Engineer: A tryptophan on a strand, beside a largely helical surface, marks this site on ParE, a plasmid stabilization system protein from Sphingobacteriaceae. The binder is a nanobody, numbered sequentially along its chain.

Target: MSLPILWTDEAKETFDNTLIQIEHKWGTSSAAKFVSQANRTLNTITLQPYLFKASYTSNVRQAFITKQTSMFYEVHSTYIAVLFFWDNRQEPIL

Starting nanobody: QVQLVESGGGLVQVGGSLRLSCVVSGSINYALSMGWYRQAPGKRREMVADILGRSSTNYAGSVKGRFTISRDNAKKTSYLQMNNVKPEDTGVYYCRLEDYYVYWGQGTQVTVSS

Predicted complex (target, then binder):
Amino acid sequence: MSLPILWTDEAKETFDNTLIQIEHKWGTSSAAKFVSQANRTLNTITLQPYLFKASYTSNVRQAFITKQTSMFYEVHSTYIAVLFFWDNRQEPIL
Amino acid sequence: QVQLVESGGGLVQVGGSLRLSCVVSGSINYALSMGWYRQAPGKRREMVADILGRSSTNYAGSVKGRFTISRDNAKKTSYLQMNNVKPEDTGVYYCRLEDYYVYWGQGTQVTVSS
């Protein structure tokens, strides 16, 4: 049984900003590929919520969408919270 | 459970306009993409327009410049504004939403008459 996905406002904003950056830099085809990769990652975490390691300081987990972009999420008893998307070229925050 | 409900279809004269709406209900509070597909009798379902996130739009060549897709994330709704319609636009229009699954609506008929 899979847990439903709920997005925070920050997750929505950072996802959209990531898509804007990808489309600007590499075109619409690359943005569509990123959406497909995000879809597969979300599907994976609904089936295997603990697949990606948690930070030692929090319950926040980092799922790699691509080498350049991560999705941060938490697992709760009845749902999975998608917290934000992050450019991996920036300094780690966990 | 997630449901997509299309509305706004119907009969429209050549050169006219029509606005389709797709409302998402259920436990999804955001979608990776939303889009519109259509199917004419005897043809396969084809992409008409999609929007990735809030701003990355794509259109089939046959509708570019005439149709506009938009989404209202607060209302969990996508819109397809159809302008200057042609007989070839006749068909059943399906809303598509992508999250961790792909969801489809039941479709709404658009018929362009001369």
């Amino acid at each position: 049984m899979s847990l439903p996905i709920l997005w925070t406002d920050e997750a929505k904003e950072t996802f959209d900003n990531t898509l804007i950056q990808i489309e600007h830099k590499w075109g619409t085809s690359s943005a569509a590929k990123f959406v497909s990769q995000a879809n597969r990652t979300l599907n994976t975490i609904t089936l295997q919520p603990y697949l990606f390691k948690a930070s030692y300081t929090s319950n926040v987990r980092q799922a790699f969408i691509t080498k350049q972009t991560s999705m941060f999420y938490e697992v709760h008893s009845t749902y999975i919270a998608v917290l934000f998307f992050w450019d991996n070229r920036q300094e780690p925050i966990l | 459970q997630v449901q997509l409900v299309e509305s706004g279809g119907g009969l429209v004269q050549v050169g006219g306009s029509l606005r389709l709406s797709c409302v998402v209900s259920g436990s999804i509070n955001y979608a990776l993409s939303m889009g519109w597909y259509r199917q004419a009798p005897g043809k396969r379902r084809e992409m008409v327009a999609d929007i990735l996130g809030r701003s990355s739009t794509n259109y089939a060549g046959s509708v570019k410049g005439r149709f506009t897709i938009s989404r209202d994330n607060a209302k969990k709704t996508s819109y397809l504004q159809m302008n200057n319609v042609k007989p070839e636009d006749t068909g059943v229009y399906y809303c598509r939403l992508e999250d961790y699954y792909v969801y489809w609506g039941q479709g709404t008929q658009v018929t362009v008459s001369s």

How do they meet?

Analyst: The binder's CDR1 lies against that tryptophan, Trp7, while CDR2 reaches the helical residues from Asp16 to Val35 and CDR3 sits by Asn39 and Leu42. Every structure and binding outcome here comes from computation, and none from measurement. Each trial modifies the running best, and its substitutions carry forward only if it improves on that design.

Engineer: In the binder, Ser27 of CDR1 grazes the target's Ile5 and Leu6, and Asn58 of CDR2 grazes Thr28. How's binding affected by Ser27→Ile with Asn58→Glu?

Analyst: Positively, in the prediction, so both carry forward. Ile27 has no lasting contact, but Glu58 rests against Thr28, and the binder's Arg54 adds a backbone hydrogen bond with Asp16. Glutamate's longer reach may help, though neither substitution is tested alone.

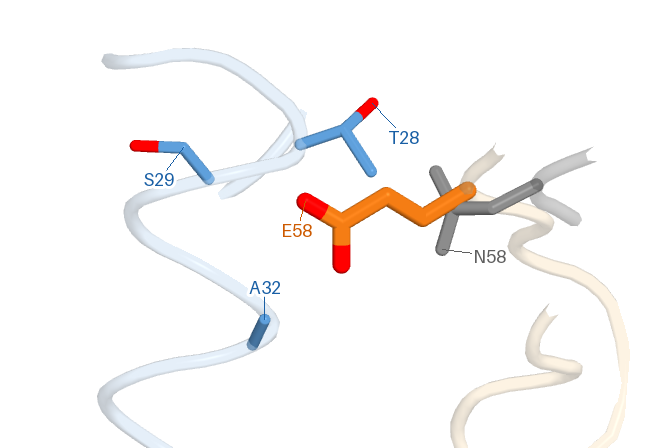
Asn58→Glu near the target's Thr28, Ser29 and Ala32, with the old side chain gray, the new one orange and target residues blue. Throughout, dashed lines are the polar contacts of just the one model drawn; the text follows the consensus of the predictions, so the two can differ.

Engineer: The binder's Leu32 in CDR1 nestles among Trp7, Phe15, Ala38, Asn39 and Leu42. In CDR3, Asp99 has a backbone hydrogen bond with Asn39, and Tyr101 skims Ser2, Asn39 and Asn43. Would you expect Leu32→Ala, Asp99→Tyr and Tyr101→Ser to loosen the hold?

Analyst: Yes, the predicted hold loosens greatly, and no reliable bound arrangement emerges. Alanine may leave that mostly hydrophobic pocket underfilled, but the other substitutions could contribute.

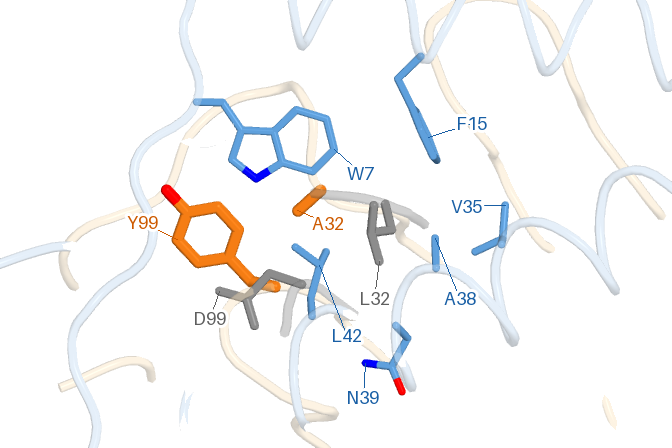
Leu32→Ala and Asp99→Tyr, overlaid on the earlier design's pose, near the target's Trp7, Phe15, Asn39 and Leu42.

Engineer: Our Tyr30 in CDR1 leans on Trp7, Lys12 and Phe15 and hydrogen-bonds to Asp16, while Glu98 in CDR3 lies against Asn39. Would Tyr30→Phe with Glu98→Tyr tighten or loosen the grip?

Analyst: Loosen it sharply, as modelled, leaving the binder's placement uncertain. Phenylalanine lacks the hydroxyl for Asp16, and tyrosine may crowd Asn39; this trial can't separate the two.

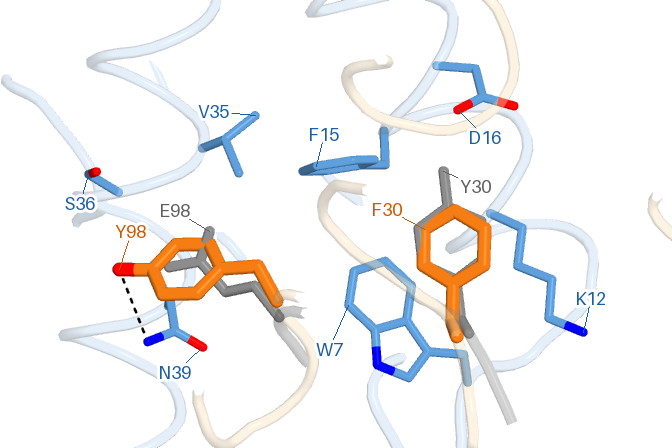
Tyr30→Phe and Glu98→Tyr near the target's Trp7, Lys12, Asp16 and Asn39.

Engineer: Our Arg54 in CDR2 forms a salt bridge with Asp16, Leu32 fills the pocket by Trp7, and Glu98 meets Asn39. Statement: Leu32→Ala, Arg54→Tyr and Glu98→Asp would impair recognition. True?

Analyst: True, predicted recognition is badly impaired. Ala32 and Asp98 only brush Asn39, and Tyr54 only brushes Asp16. The binder's Ala31 picks up Trp7, but its Leu52 loses Val35. Giving up pocket packing and a charge pair together probably explains much of the loss.

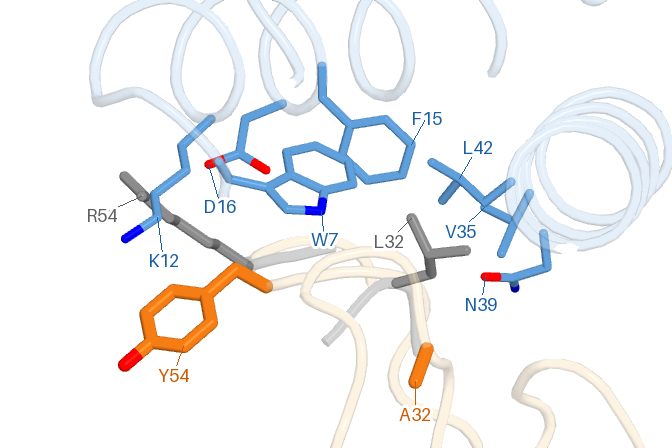
Leu32→Ala and Arg54→Tyr near the target's Trp7, Phe15, Asp16 and Asn39.

Engineer: Our Asn29 in CDR1 touches Leu6 and Trp7 and hydrogen-bonds to the Trp7 backbone. What happens to binding with Asn29→Asp?

Analyst: Predicted binding improves, and Asp29 joins the running best. It keeps the Leu6 contact and the hydrogen bond, and gains a salt bridge with Lys12. The likely advantage is a negative charge beside that lysine with almost no change in shape.

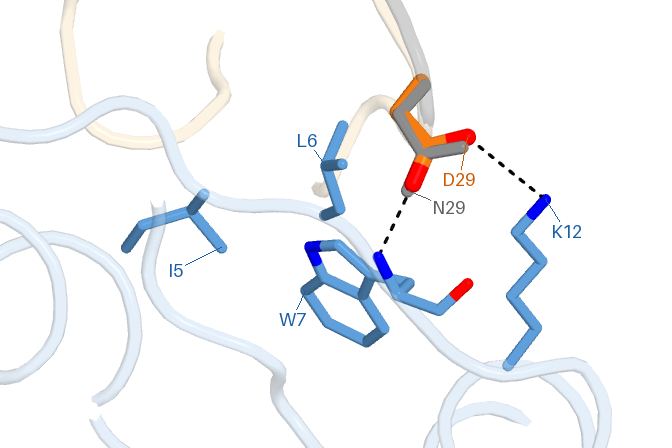
Asn29→Asp near the target's Leu6, Trp7 and Lys12.

Engineer: Our Asp99 meets Asn39 through a backbone hydrogen bond. Would Asp99→Leu help or hurt the interaction?

Analyst: Hurt, by the prediction. Leu99 retains that bond, and the binder's Asp29 even gains contact with Trp7, so the contacts don't explain the decline.

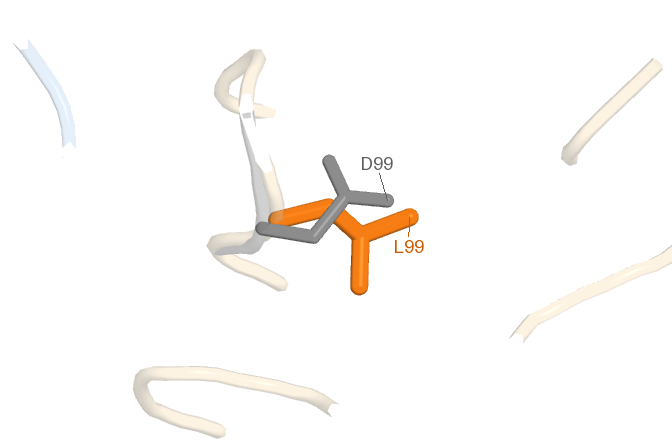
Asp99→Leu, with no target residue close enough to be drawn.

Engineer: Our Leu52 in CDR2 covers the target's Ala31, Ala32 and Val35, while Tyr30 and Leu32 both lie against Trp7 and Phe15. How's binding affected by Tyr30→Arg, Leu32→Met and Leu52→Ile?

Analyst: Very negatively, in the prediction, with no dependable docking. Arginine would put positive charge near Lys12, and the other two reshape hydrophobic contacts. Any of them could be responsible.

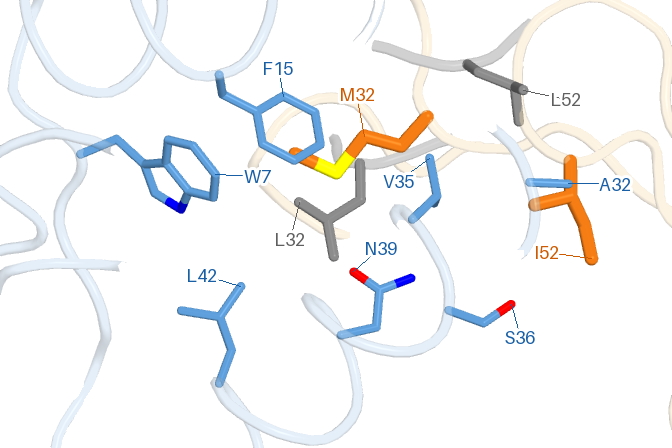
Leu32→Met and Leu52→Ile near the target's Trp7, Phe15, Ala32 and Val35.

Engineer: Our Arg54 now lies against Lys12 as well as pairing with Asp16. Would you expect Arg54→Tyr alone to loosen the hold?

Analyst: Yes, the modelled hold loosens a great deal. Tyr54 still touches Asp16 and keeps the backbone hydrogen bond, but the salt bridge and the Lys12 contact disappear. That suggests the positive charge matters, and a neutral ring can't replace it.

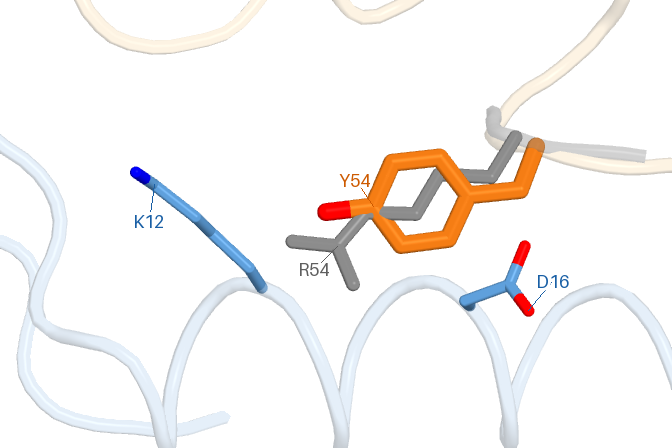
Arg54→Tyr beside the target's Lys12 and Asp16.

Engineer: Our Ser56 in CDR2 hydrogen-bonds to Glu23. Would Ser56→Tyr tighten or loosen the grip?

Analyst: Loosen it, the prediction says. Tyr56 lies against Glu23 and Thr28, and its hydrogen bond goes to Thr28 instead. The ring may be too bulky here; extra contact doesn't guarantee a better fit.

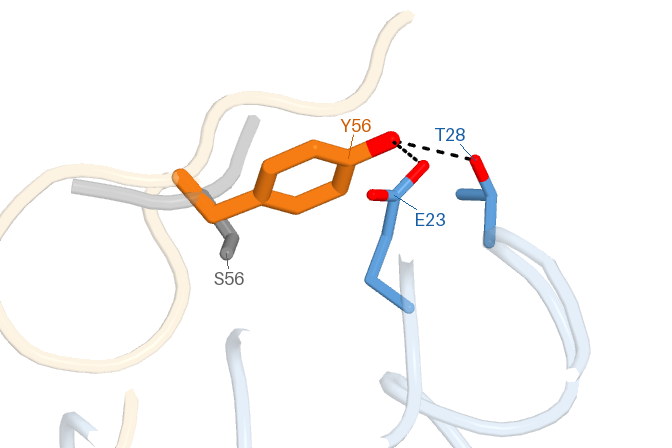
Ser56→Tyr beside the target's Glu23 and Thr28.

Engineer: Our Ser33 in CDR1 grazes Val35, Arg54 pairs with Asp16, and Glu98 rests on Asn39. Statement: Ser33→Thr, Arg54→Thr and Glu98→Gly would impair recognition. True?

Analyst: True, predicted recognition suffers severely, and no convincing complex forms. Removing the arginine's charge again is a plausible cause, though glycine also strips a contacting side chain and may make CDR3 floppier.

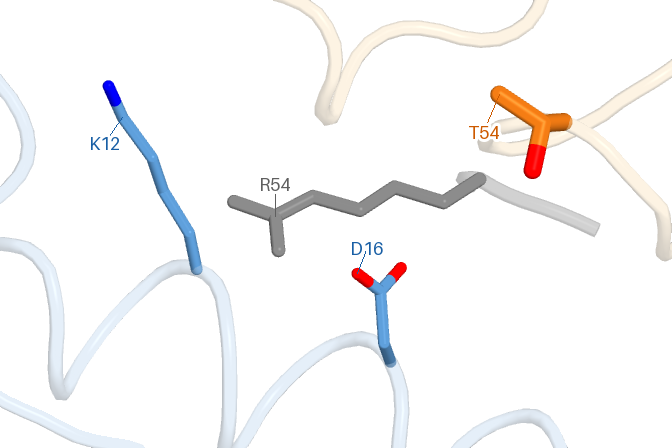
Arg54→Thr, overlaid on the earlier design's pose, beside the target's Lys12 and Asp16.

Engineer: Our Leu52 covers Ala31, Ala32 and Val35, and Ser55 in CDR2 skims Ile20. What happens to binding with Leu52→Thr and Ser55→Ile?

Analyst: It is expected to deteriorate sharply, and the binder finds no trustworthy position. Threonine, shorter and more polar, may cover that hydrophobic patch poorly, but Ile55 could also be at fault.

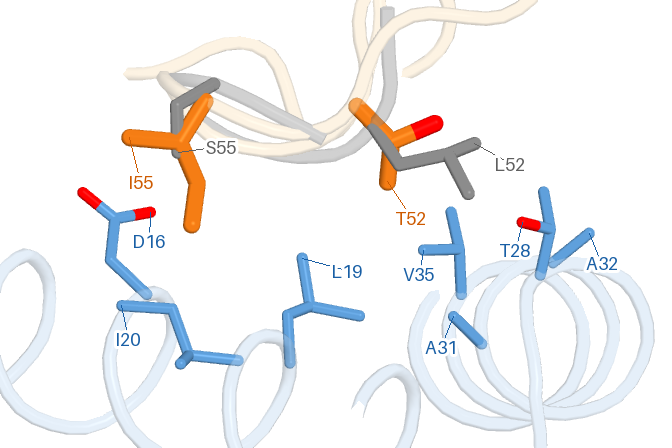
Leu52→Thr and Ser55→Ile near the target's Ile20, Ala31, Ala32 and Val35.

Engineer: Our Ser56 hydrogen-bonds to Glu23, Thr57 beside it grazes Glu23 and Thr28, and Tyr101 now hydrogen-bonds to Ser2. Would Ser56→Val, Thr57→Leu and Tyr101→Gln help or hurt?

Analyst: Help, as computed, and all three enter the running best. Val56 settles against Leu19, Ile20 and Glu23, while Leu57 only brushes Thr28 and Gln101 only brushes Asn39. A compact hydrophobic group meeting Leu19 and Ile20 may outweigh the lost hydrogen bonds, although valine's share isn't isolated.

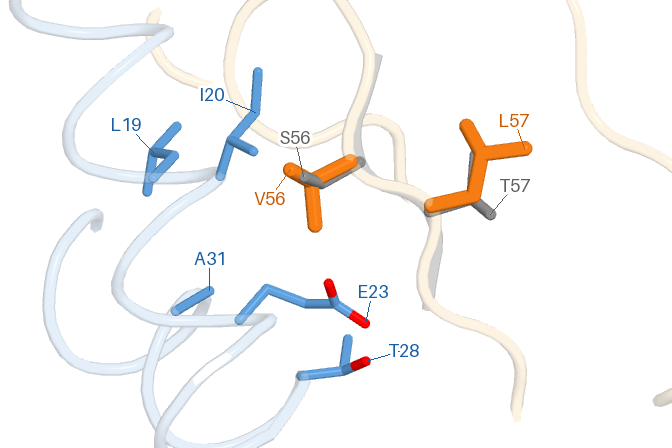
Ser56→Val and Thr57→Leu near the target's Leu19, Ile20, Glu23 and Thr28.

Engineer: Our Leu57 lightly touches Thr28, and Asp99 has its backbone bond with Asn39. How's binding affected by Leu57→Phe with Asp99→Glu?

Analyst: It isn't, really, in the prediction, so neither is kept. Both new residues repeat the old contacts. Elsewhere, Arg54 gains contact with Lys12 and our Tyr100 a backbone bond with Asn39, without evident benefit. Position 57 seems peripheral, and position 99 stays acidic, which may explain the tolerance.

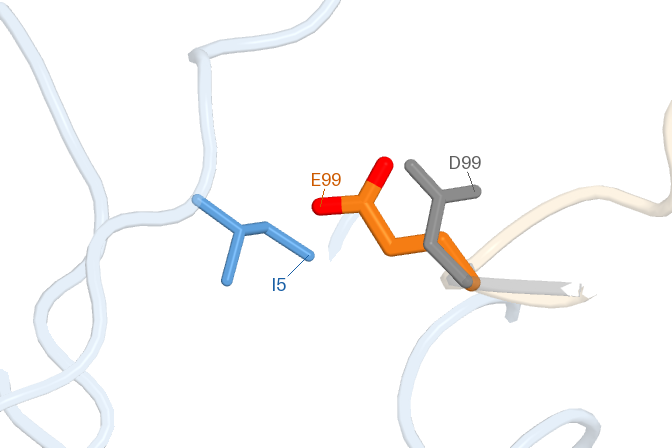
Asp99→Glu near the target's Ile5.

Engineer: Our Tyr100 in CDR3 lies on Ile5, Leu42 and Thr46, with a backbone hydrogen bond to Asn43. Tyr30 still contacts Trp7, Lys12, Phe15 and Asp16. Would you expect Tyr30→Phe with Tyr100→Trp to loosen the hold?

Analyst: No, the predicted hold is about unchanged, and the running best stands. Phe30 keeps the ring contacts but loses the hydrogen bond to Asp16. Trp100 adds Pro4 and a backbone bond with Asn39. A gain may offset a loss, or the hydroxyl may be dispensable, which would point to Glu98→Tyr in the earlier pairing.

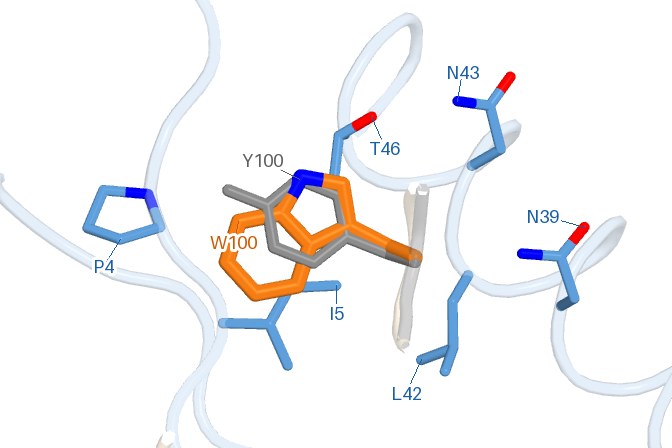
Tyr100→Trp near the target's Pro4, Ile5, Leu42 and Thr46.

Engineer: Our Leu32 occupies the pocket by Trp7, Glu58 rests on Thr28, and Asp99 bonds with Asn39. Would Leu32→Arg, Glu58→Asp and Asp99→Phe tighten or loosen the grip?

Analyst: Loosen it considerably, as modelled. Arg32 keeps most pocket contacts and hydrogen-bonds to Asn39, Asp58 still meets Thr28, and Phe99 trades its bond for contact with Trp7. Elsewhere, contacts with Leu6 and Ile20 vanish, as does Tyr100's bond with Asn43. Burying a charge among hydrophobic residues may be costly, but Phe99 is also suspect.

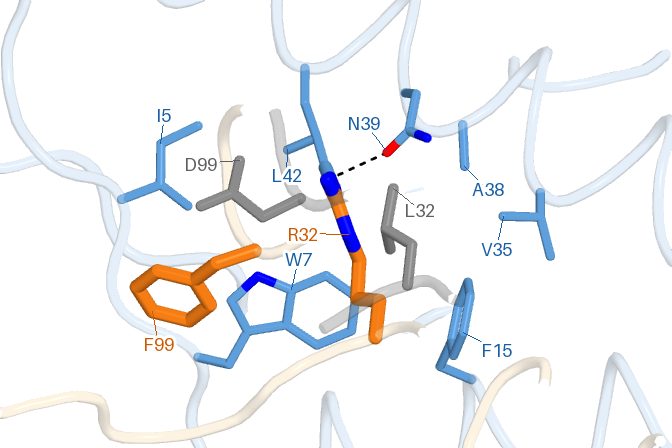
Leu32→Arg and Asp99→Phe near the target's Trp7, Phe15, Asn39 and Leu42.

Engineer: Our Val56 sits against Leu19, Ile20 and Glu23. Statement: Val56→Asp would impair recognition. True?

Analyst: True, predicted recognition falls steeply, with no credible binding geometry. A carboxylate is probably unwelcome against two hydrophobic side chains and repelled by Glu23, a problem neutral serine wouldn't have.

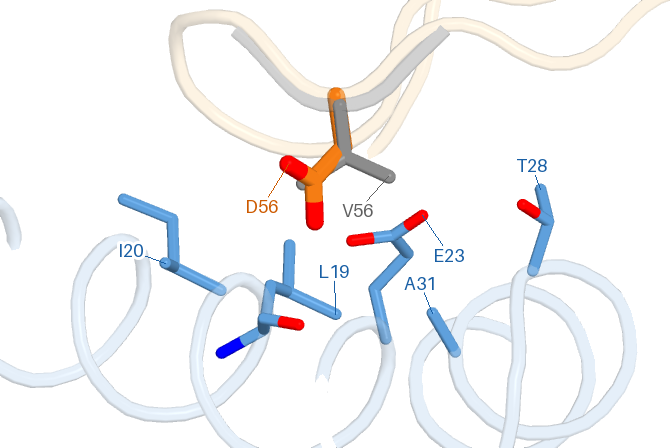
Val56→Asp, overlaid on the earlier design's pose, near the target's Leu19, Ile20 and Glu23.

Engineer: Our Asp29 touches Leu6, bonds to the Trp7 backbone and pairs with Lys12. What happens to binding with Asp29→Glu?

Analyst: Predicted binding stays about level, so Asp29 remains. Glu29 exchanges the hydrogen bond for packing against Trp7 and keeps the salt bridge. Charge appears to matter more here than length.

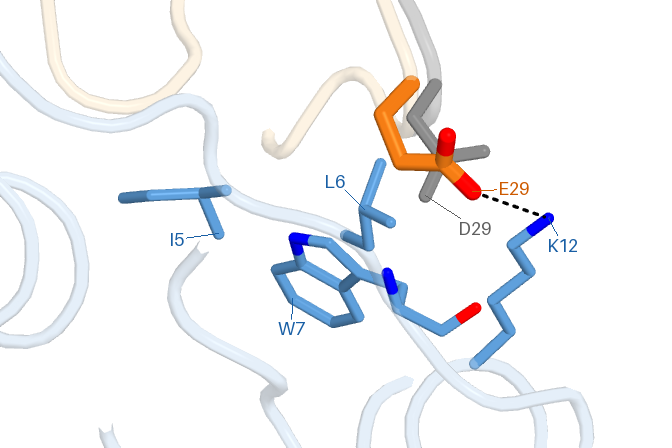
Asp29→Glu near the target's Leu6, Trp7 and Lys12.

Engineer: Our Tyr30 and Leu32 both lean on Trp7 and Phe15, and Tyr100 covers Ile5, Leu42 and Thr46. Would Tyr30→Pro, Leu32→Phe and Tyr100→Phe help or hurt?

Analyst: Hurt badly, by the prediction. Pro30 makes no lasting contact. Phe32 occupies the pocket and adds Val35, while Phe100 gains Trp7 but loses Thr46 and the bond with Asn43. Our Asp29 also loses Leu6 and its hydrogen bond, and Glu98 loses Asn39. Proline may distort CDR1, though the phenylalanines aren't tested separately.

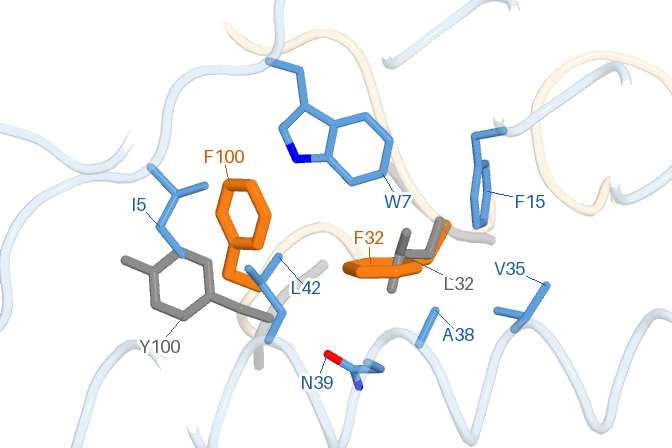
Leu32→Phe and Tyr100→Phe near the target's Ile5, Trp7, Phe15 and Leu42.

Engineer: Which design comes out best overall?

Analyst: The one carrying Ser27→Ile, Asn29→Asp, Ser56→Val, Thr57→Leu, Asn58→Glu and Tyr101→Gln. It is predicted to bind far better than the start, with a confidently modelled interface.

Final nanobody: QVQLVESGGGLVQVGGSLRLSCVVSGIIDYALSMGWYRQAPGKRREMVADILGRSVLEYAGSVKGRFTISRDNAKKTSYLQMNNVKPEDTGVYYCRLEDYQVYWGQGTQVTVSS

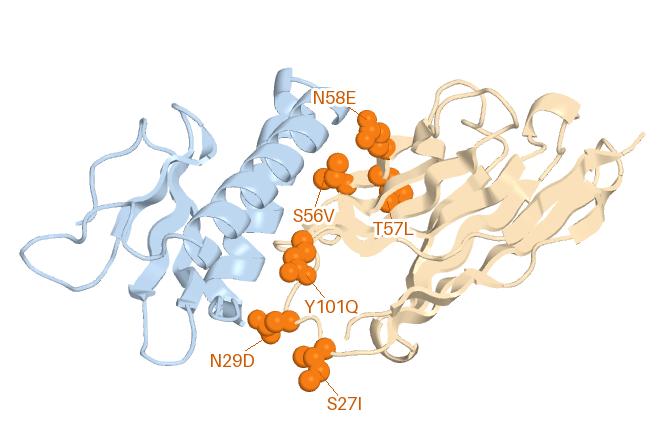
The whole final complex, with the target pale blue, the binder pale orange and side chains that differ from the start as orange spheres.

Engineer: So what does this target want from a binder?

Analyst: The predictions favor complementary charges around a hydrophobic core. The clearest evidence is for an acid at binder position 29 facing Lys12, arginine at 54 facing Asp16, and a compact, uncharged side chain such as valine at 56 by Leu19 and Ile20.

Combined substitutions suggest, less firmly, keeping an aromatic ring at 30 against Trp7, leucine at 32 in the pocket, leucine at 52 over Val35, and tyrosine or tryptophan at 100 over Ile5 and Leu42. The favored design also has Glu58 against Thr28, and Glu98 and Asp99 by Asn39.

The substitutions to avoid are tyrosine at 54, aspartate or tyrosine at 56, and leucine at 99. Replacing Leu32, Leu52 or Glu98 also looks risky, since every variant that does so is predicted to bind far worse, though always with other changes alongside.